Client: The target is the S4 domain-containing protein YaaA: MEYKLFDEYITLQALLKELSIIHSGGAIKSFLANNVVLFNGEEEKRRGKKLRYGDVITIPSEELEITIVVPTQSEIEKYKKEVAERLRVSAIVKKMNKDNKKKQKKLQTKESNKTKRKPVRFPGI

The starting nanobody is: QLQLVESGGGLVQAGGSLRLSCTASGSAYAMGWFRQGPGKEREFVAVINRSGSITWYVDSVKGRFTISRDNAKNTLYLQMNSLKSEDTAVYYCAAVRGQGSKEMYWGKGTRVTVSS

Where do they meet?

Consultant: The site combines the target's strand and loop from Tyr3 to Tyr9, its helical residues Lys17 and Glu18, and a helix face from Ile76 to Lys94. Numbering is sequential along each chain, not an antibody scheme. Every structure and binding outcome here is predicted rather than measured.

Client: Taking the starting nanobody as the incumbent, is binding impaired by Ser51Tyr?

Consultant: Yes, severely, the prediction says. Binder Ser51 hydrogen-bonds to target Asp7 through both backbone and side chain. With tyrosine the nanobody has no reliable placement, perhaps because the ring cannot put its hydroxyl where serine does.

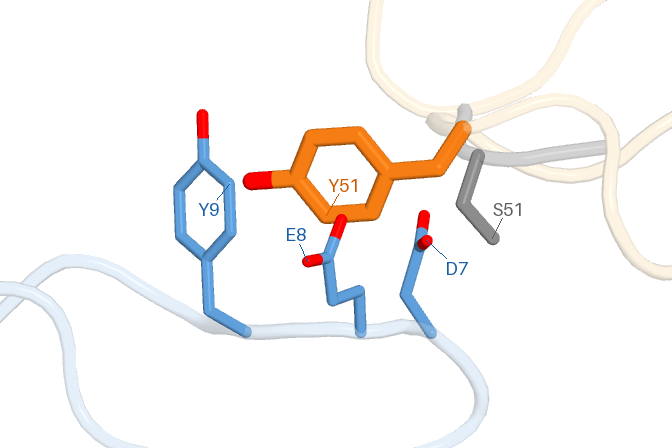
Ser51Tyr is overlaid on the earlier pose near target Asp7, Glu8 and Tyr9, with the old side chain gray, the new one orange and target residues blue. In every panel, a dashed line is a polar contact in that particular model; the discussion ignores those that don't recur across predictions.

Client: Does the Gln99His variant bind less well than the incumbent?

Consultant: Yes, far less well in the model. Binder Gln99 hydrogen-bonds to target Tyr3 and the backbone of Lys4 and Phe6. The candidate's position is uncertain; a rigid imidazole probably cannot reproduce the amide's reach and bonding geometry.

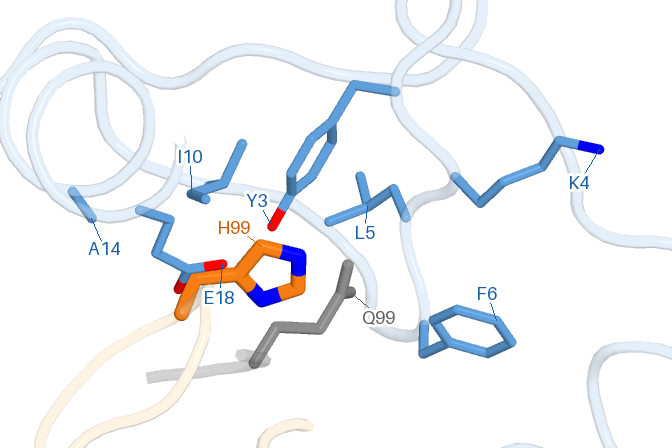
Gln99His is overlaid on the earlier pose near target Tyr3, Lys4, Leu5 and Phe6.

Client: Is Ile54Tyr neutral as far as binding goes?

Consultant: No, it's predicted to be very detrimental. Binder Ile54 nestles against target Phe6, Ile76 and Lys80, bridging loop and helix. No dependable arrangement emerges with tyrosine, which may be too bulky for that junction.

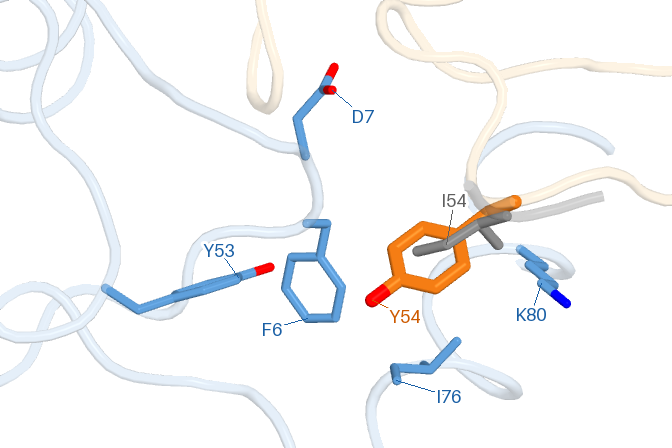
Ile54Tyr is shown with target Phe6, Asp7, Tyr53, Ile76 and Lys80.

Client: Is binding diminished in the Arg50Ile variant?

Consultant: Yes, predicted binding is greatly diminished. Binder Arg50 lies against target Tyr9 and hydrogen-bonds to its backbone, while its own backbone bonds to Asp7. The candidate cannot be placed with confidence, plausibly because isoleucine lacks the length and positive charge that suit this acidic loop.

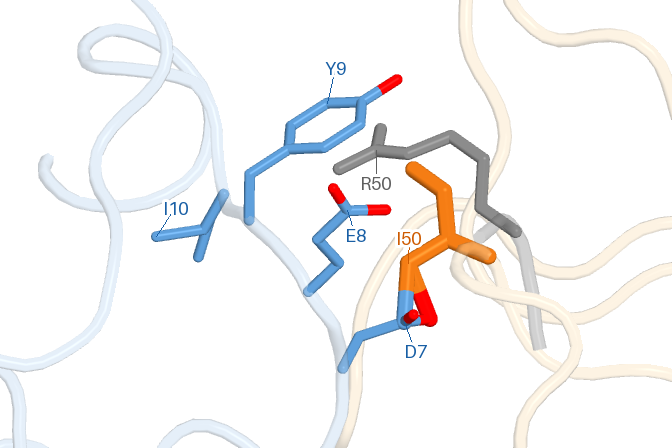
Arg50Ile is shown with target Asp7, Glu8, Tyr9 and Ile10.

Client: Is binding impaired by Ser51Gly?

Consultant: Yes, heavily in the model, which leaves the placement unresolved. Glycine removes the hydroxyl that bonds to target Asp7 and loosens the backbone. Together with the tyrosine result, this suggests a need for a small hydrogen-bonding side chain.

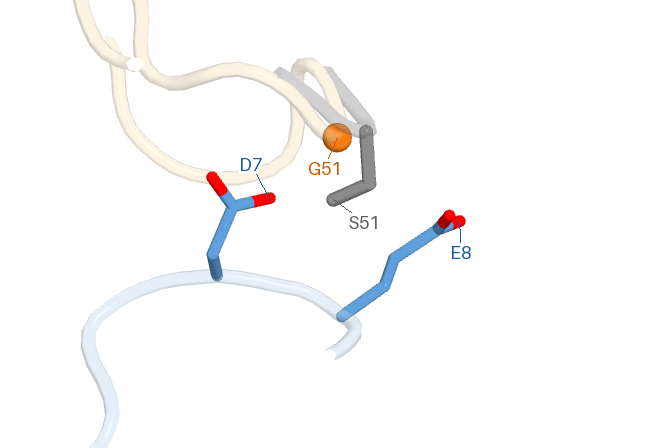
Ser51Gly is shown with target Asp7 and Glu8.

Client: Does the Asn49Ser variant bind less well than the incumbent?

Consultant: Yes, it's expected to bind much less well. Binder Asn49 hydrogen-bonds to the backbone of target Phe6 and rests against Asp7. Serine is polar too, but may fall short of that backbone, and no trustworthy pose emerges.

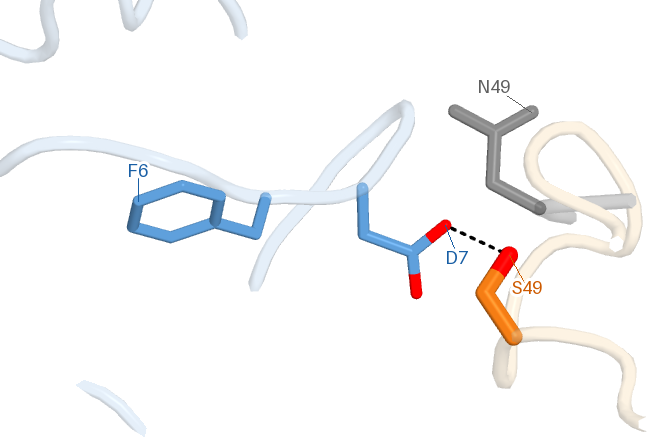
Asn49Ser is shown with target Phe6 and Asp7.

Client: Is Gly100Leu a neutral change?

Consultant: No, it's predicted to be beneficial, and this candidate becomes the incumbent. Binder residue 100 keeps its backbone hydrogen bond to target Glu18, and leucine now also lies against that residue. The gain probably comes from burying surface that glycine cannot cover.

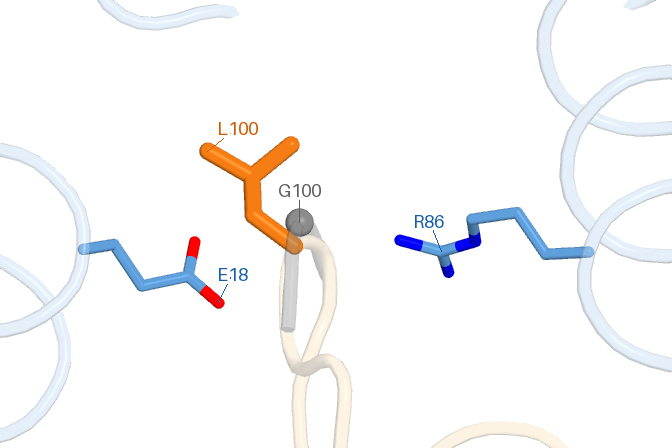
Gly100Leu is shown with target Glu18 and Arg86.

Client: Is binding diminished when Lys102Asn is added?

Consultant: No, computed binding is enhanced, so the mutation is carried forward with Gly100Leu. Binder Lys102 has no lasting target contact, and asparagine only grazes target Arg86. That contact explains little, though removing a positive charge near an arginine may ease repulsion.

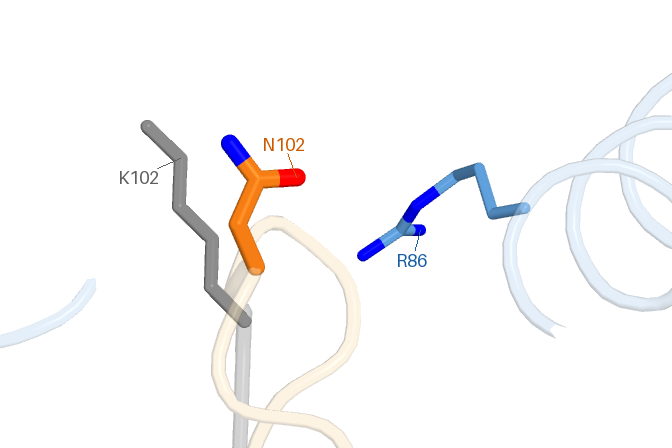
Lys102Asn is shown with target Arg86.

Client: Is binding impaired by Tyr29Asp?

Consultant: Not at all; it's predicted to be enhanced, making the incumbent Tyr29Asp/Gly100Leu/Lys102Asn. Binder Tyr29 only brushes target Ile10, Thr11 and Ala14, and aspartate makes no persistent contact. Meanwhile, binder Arg50 gains packing against target Asp7, so the benefit may be indirect.

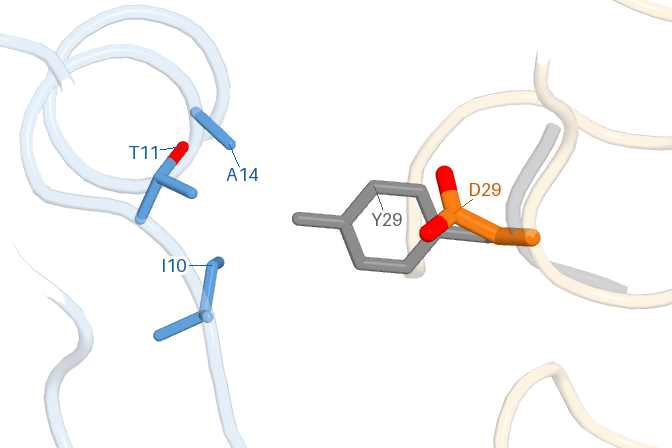
Tyr29Asp is shown with target Ile10, Thr11 and Ala14.

Client: Does the Ala95Asp variant bind less well than this incumbent?

Consultant: Yes, far less well by prediction, with no reliable placement. Binder Ala95 only skims target Leu87, so that contact hardly accounts for the loss. A charge at this normally inward-facing position might disturb the base of the nanobody's third binding loop.

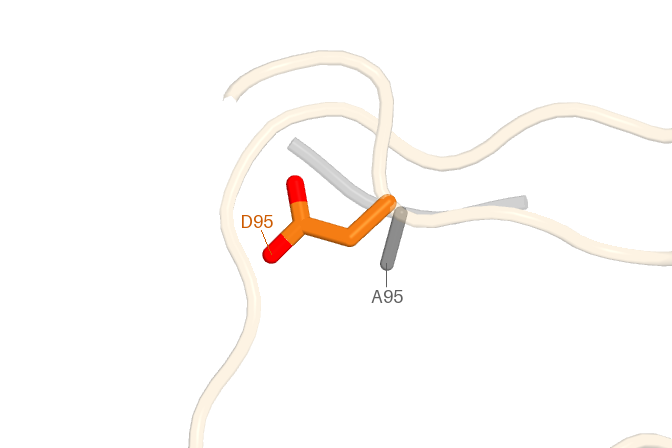
Ala95Asp is overlaid on the earlier pose, with no target residue close enough to draw.

Client: Is Asn102Asp neutral for binding?

Consultant: No, it's strongly detrimental in the model. The nanobody adopts another pose, exchanging the light touch on target Arg86 for a salt bridge with target Lys95. Asparagine outperforms both lysine and aspartate, which suggests that an uncharged residue suits this position.

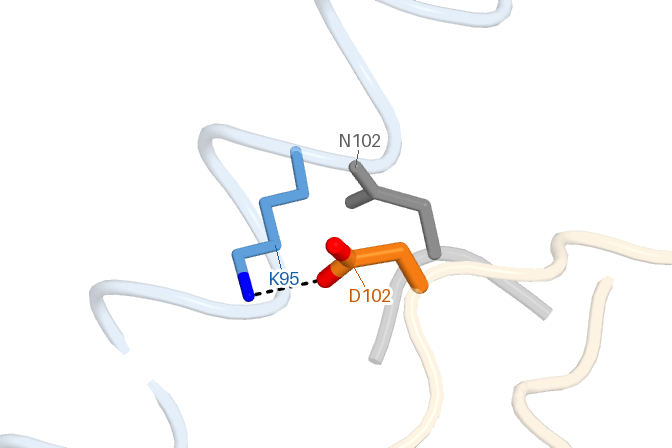
Asn102Asp is shown with target Lys95, the old binder overlaid on the new pose.

Client: Is binding diminished in the Ala94Gly variant?

Consultant: No, predicted binding is about the same, and the incumbent stays. Binder Ala94 sits against target Leu87, which glycine scarcely reaches. Binder Glu103 also loses its salt bridge to target Lys17, and binder Asp29 comes near the like-charged target Asp7. These changes look unfavorable, so the contacts don't explain the tolerance.

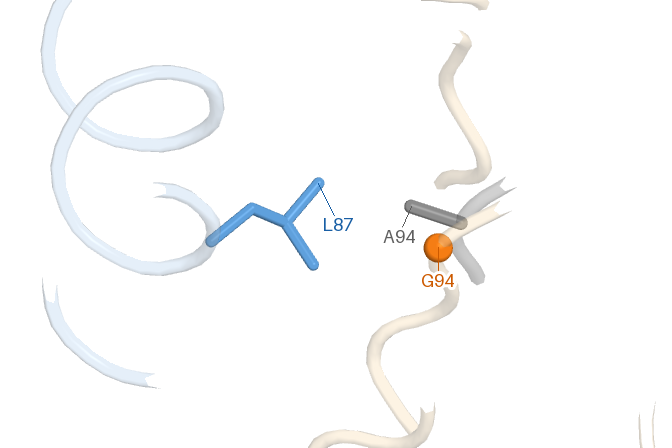
Ala94Gly is shown with target Leu87.

Client: Is binding impaired by Ile54Phe?

Consultant: Yes, predicted binding falls sharply. Isoleucine's contacts with target Phe6, Ile76 and Lys80 give way to a different pose, where phenylalanine meets Arg86 and Val89. Both aromatic replacements fare poorly, so shape seems to matter beyond hydrophobicity.

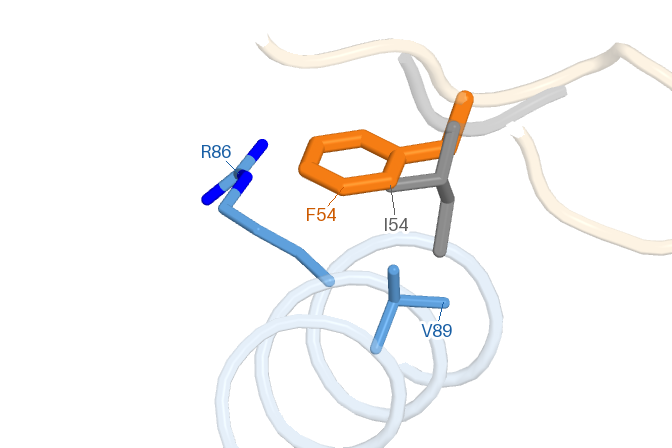
Ile54Phe is shown with target Arg86 and Val89, the old binder overlaid on the new pose.

Client: Does the Gln99Asp variant bind less well than the incumbent?

Consultant: Yes, much less well, as modelled. Glutamine's hydrogen bonds to target Tyr3, Lys4 and Phe6 disappear, and aspartate pairs with target Arg88 in a rearranged complex. Its shorter side chain cannot donate hydrogen bonds, so, like histidine, it probably cannot sustain glutamine's network.

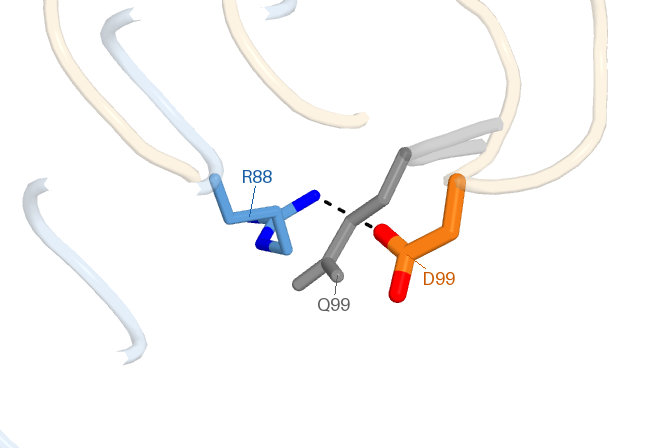
Gln99Asp is shown with target Arg88, the old binder overlaid on the new pose.

Client: Is Arg50Glu a neutral change?

Consultant: No, it's expected to be highly detrimental. In the incumbent, Arg50 forms a salt bridge with target Asp7 alongside its Tyr9 contacts. With glutamate the pose changes and the residue has no stable partner, consistent with repulsion from target Asp7 and Glu8.

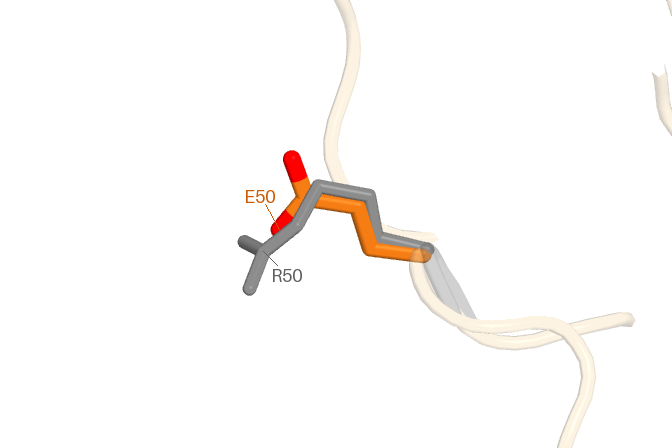
Arg50Glu is shown with the old binder overlaid on the new pose and no target residue close enough to draw.

Client: Is binding diminished in the Leu100Asp variant?

Consultant: Yes, drastically, according to the prediction. The nanobody sits differently, and its residue 100 loses both the packing and the backbone hydrogen bond to target Glu18. Since even glycine keeps that bond, the likely problem is placing one carboxylate beside another.

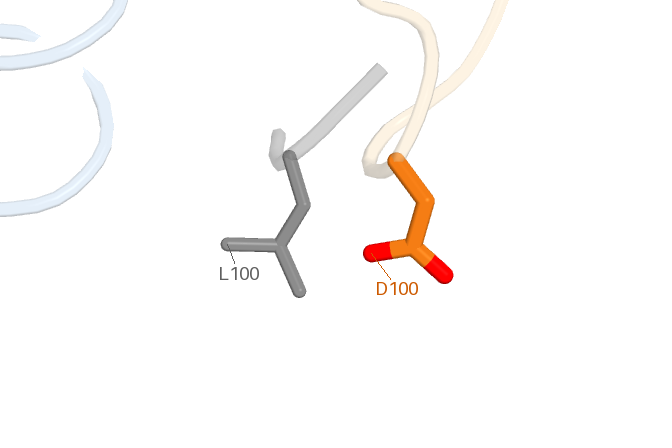
Leu100Asp is shown with the old binder overlaid on the new pose and no target residue close enough to draw.

Client: Is binding impaired by Arg50Lys?

Consultant: No, it's roughly preserved in the model, and the incumbent keeps arginine. Lysine retains only the backbone hydrogen bond to target Asp7, without the salt bridge or Tyr9 contacts. Binder Ser101 also loses a backbone bond to target Arg86. A long, positive side chain near the acidic loop may matter more than arginine's exact contacts.

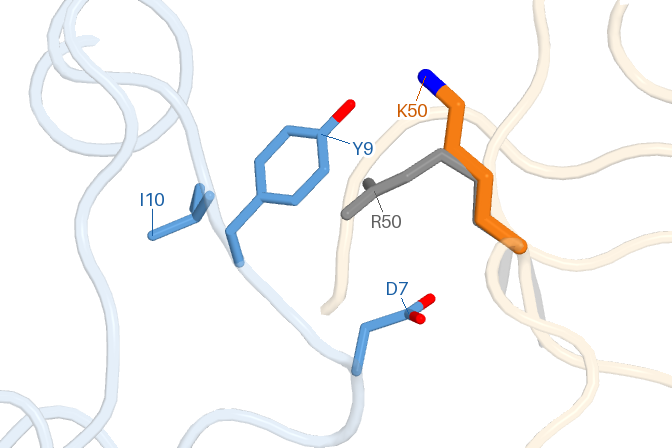
Arg50Lys is shown with target Asp7, Tyr9 and Ile10.

Client: Does the Arg50His variant bind less well than the incumbent?

Consultant: Yes, computed binding is far weaker. The contacts with target Asp7 and Tyr9 vanish, and histidine finds no lasting partner in the altered pose. It is shorter than lysine and mostly uncharged at neutral pH, which fits the apparent need for reach and positive charge.

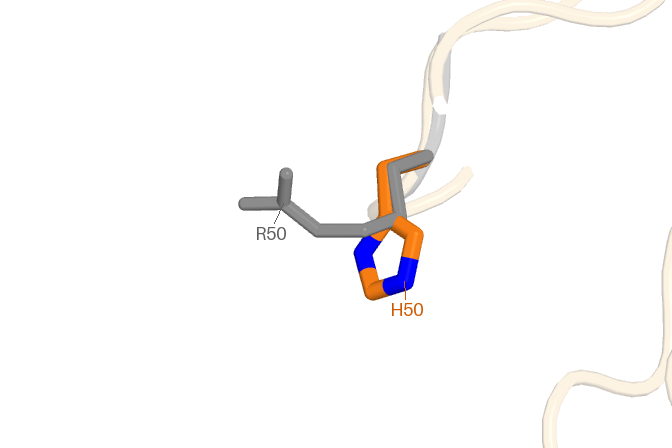
Arg50His is shown with the old binder overlaid on the new pose and no target residue close enough to draw.

Client: Which candidate ranks highest overall?

Consultant: Tyr29Asp/Gly100Leu/Lys102Asn, which has a confidently modelled interface and far better predicted binding than the start. Its sequence is: QLQLVESGGGLVQAGGSLRLSCTASGSADAMGWFRQGPGKEREFVAVINRSGSITWYVDSVKGRFTISRDNAKNTLYLQMNSLKSEDTAVYYCAAVRGQLSNEMYWGKGTRVTVSS

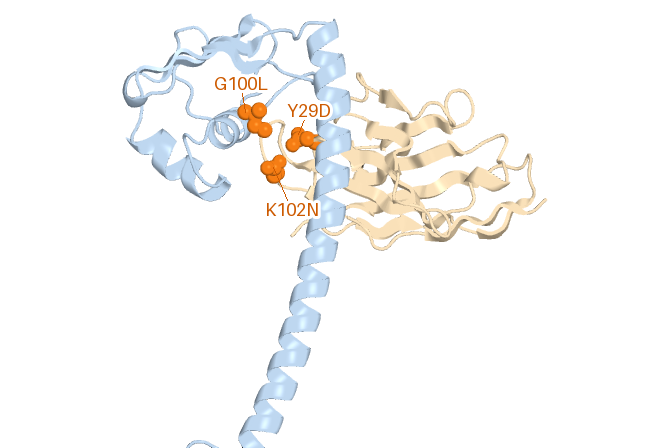
The whole complex shows the target in pale blue and the binder in pale orange, with the Tyr29Asp/Gly100Leu/Lys102Asn side chains as orange spheres.

Client: What does this target want from a binder?

Consultant: Along the target's strand and acidic loop, the predictions favor precise polar partners on the binder: the amides of Asn49 and Gln99, the small hydroxyl of Ser51, and arginine or lysine at 50. They prefer aliphatic Ile54 between loop and helix, Leu100 against target Glu18, uncharged Asn102 near target Arg86, and aspartate over tyrosine at peripheral position 29.

Binder Phe34, Phe44, Trp56, Val96, Met104 and Trp106 cover the target helix around Ala84 and Leu87 with hydrophobic surface, though no candidate tests them. Binder position 94 accepts alanine or glycine.

The predictions disfavor aromatic rings at binder position 54, acidic residues at 50, 95, 99, 100 or 102, shorter uncharged residues at 50, and replacements that alter the hydrogen-bonding reach of 49, 51 or 99.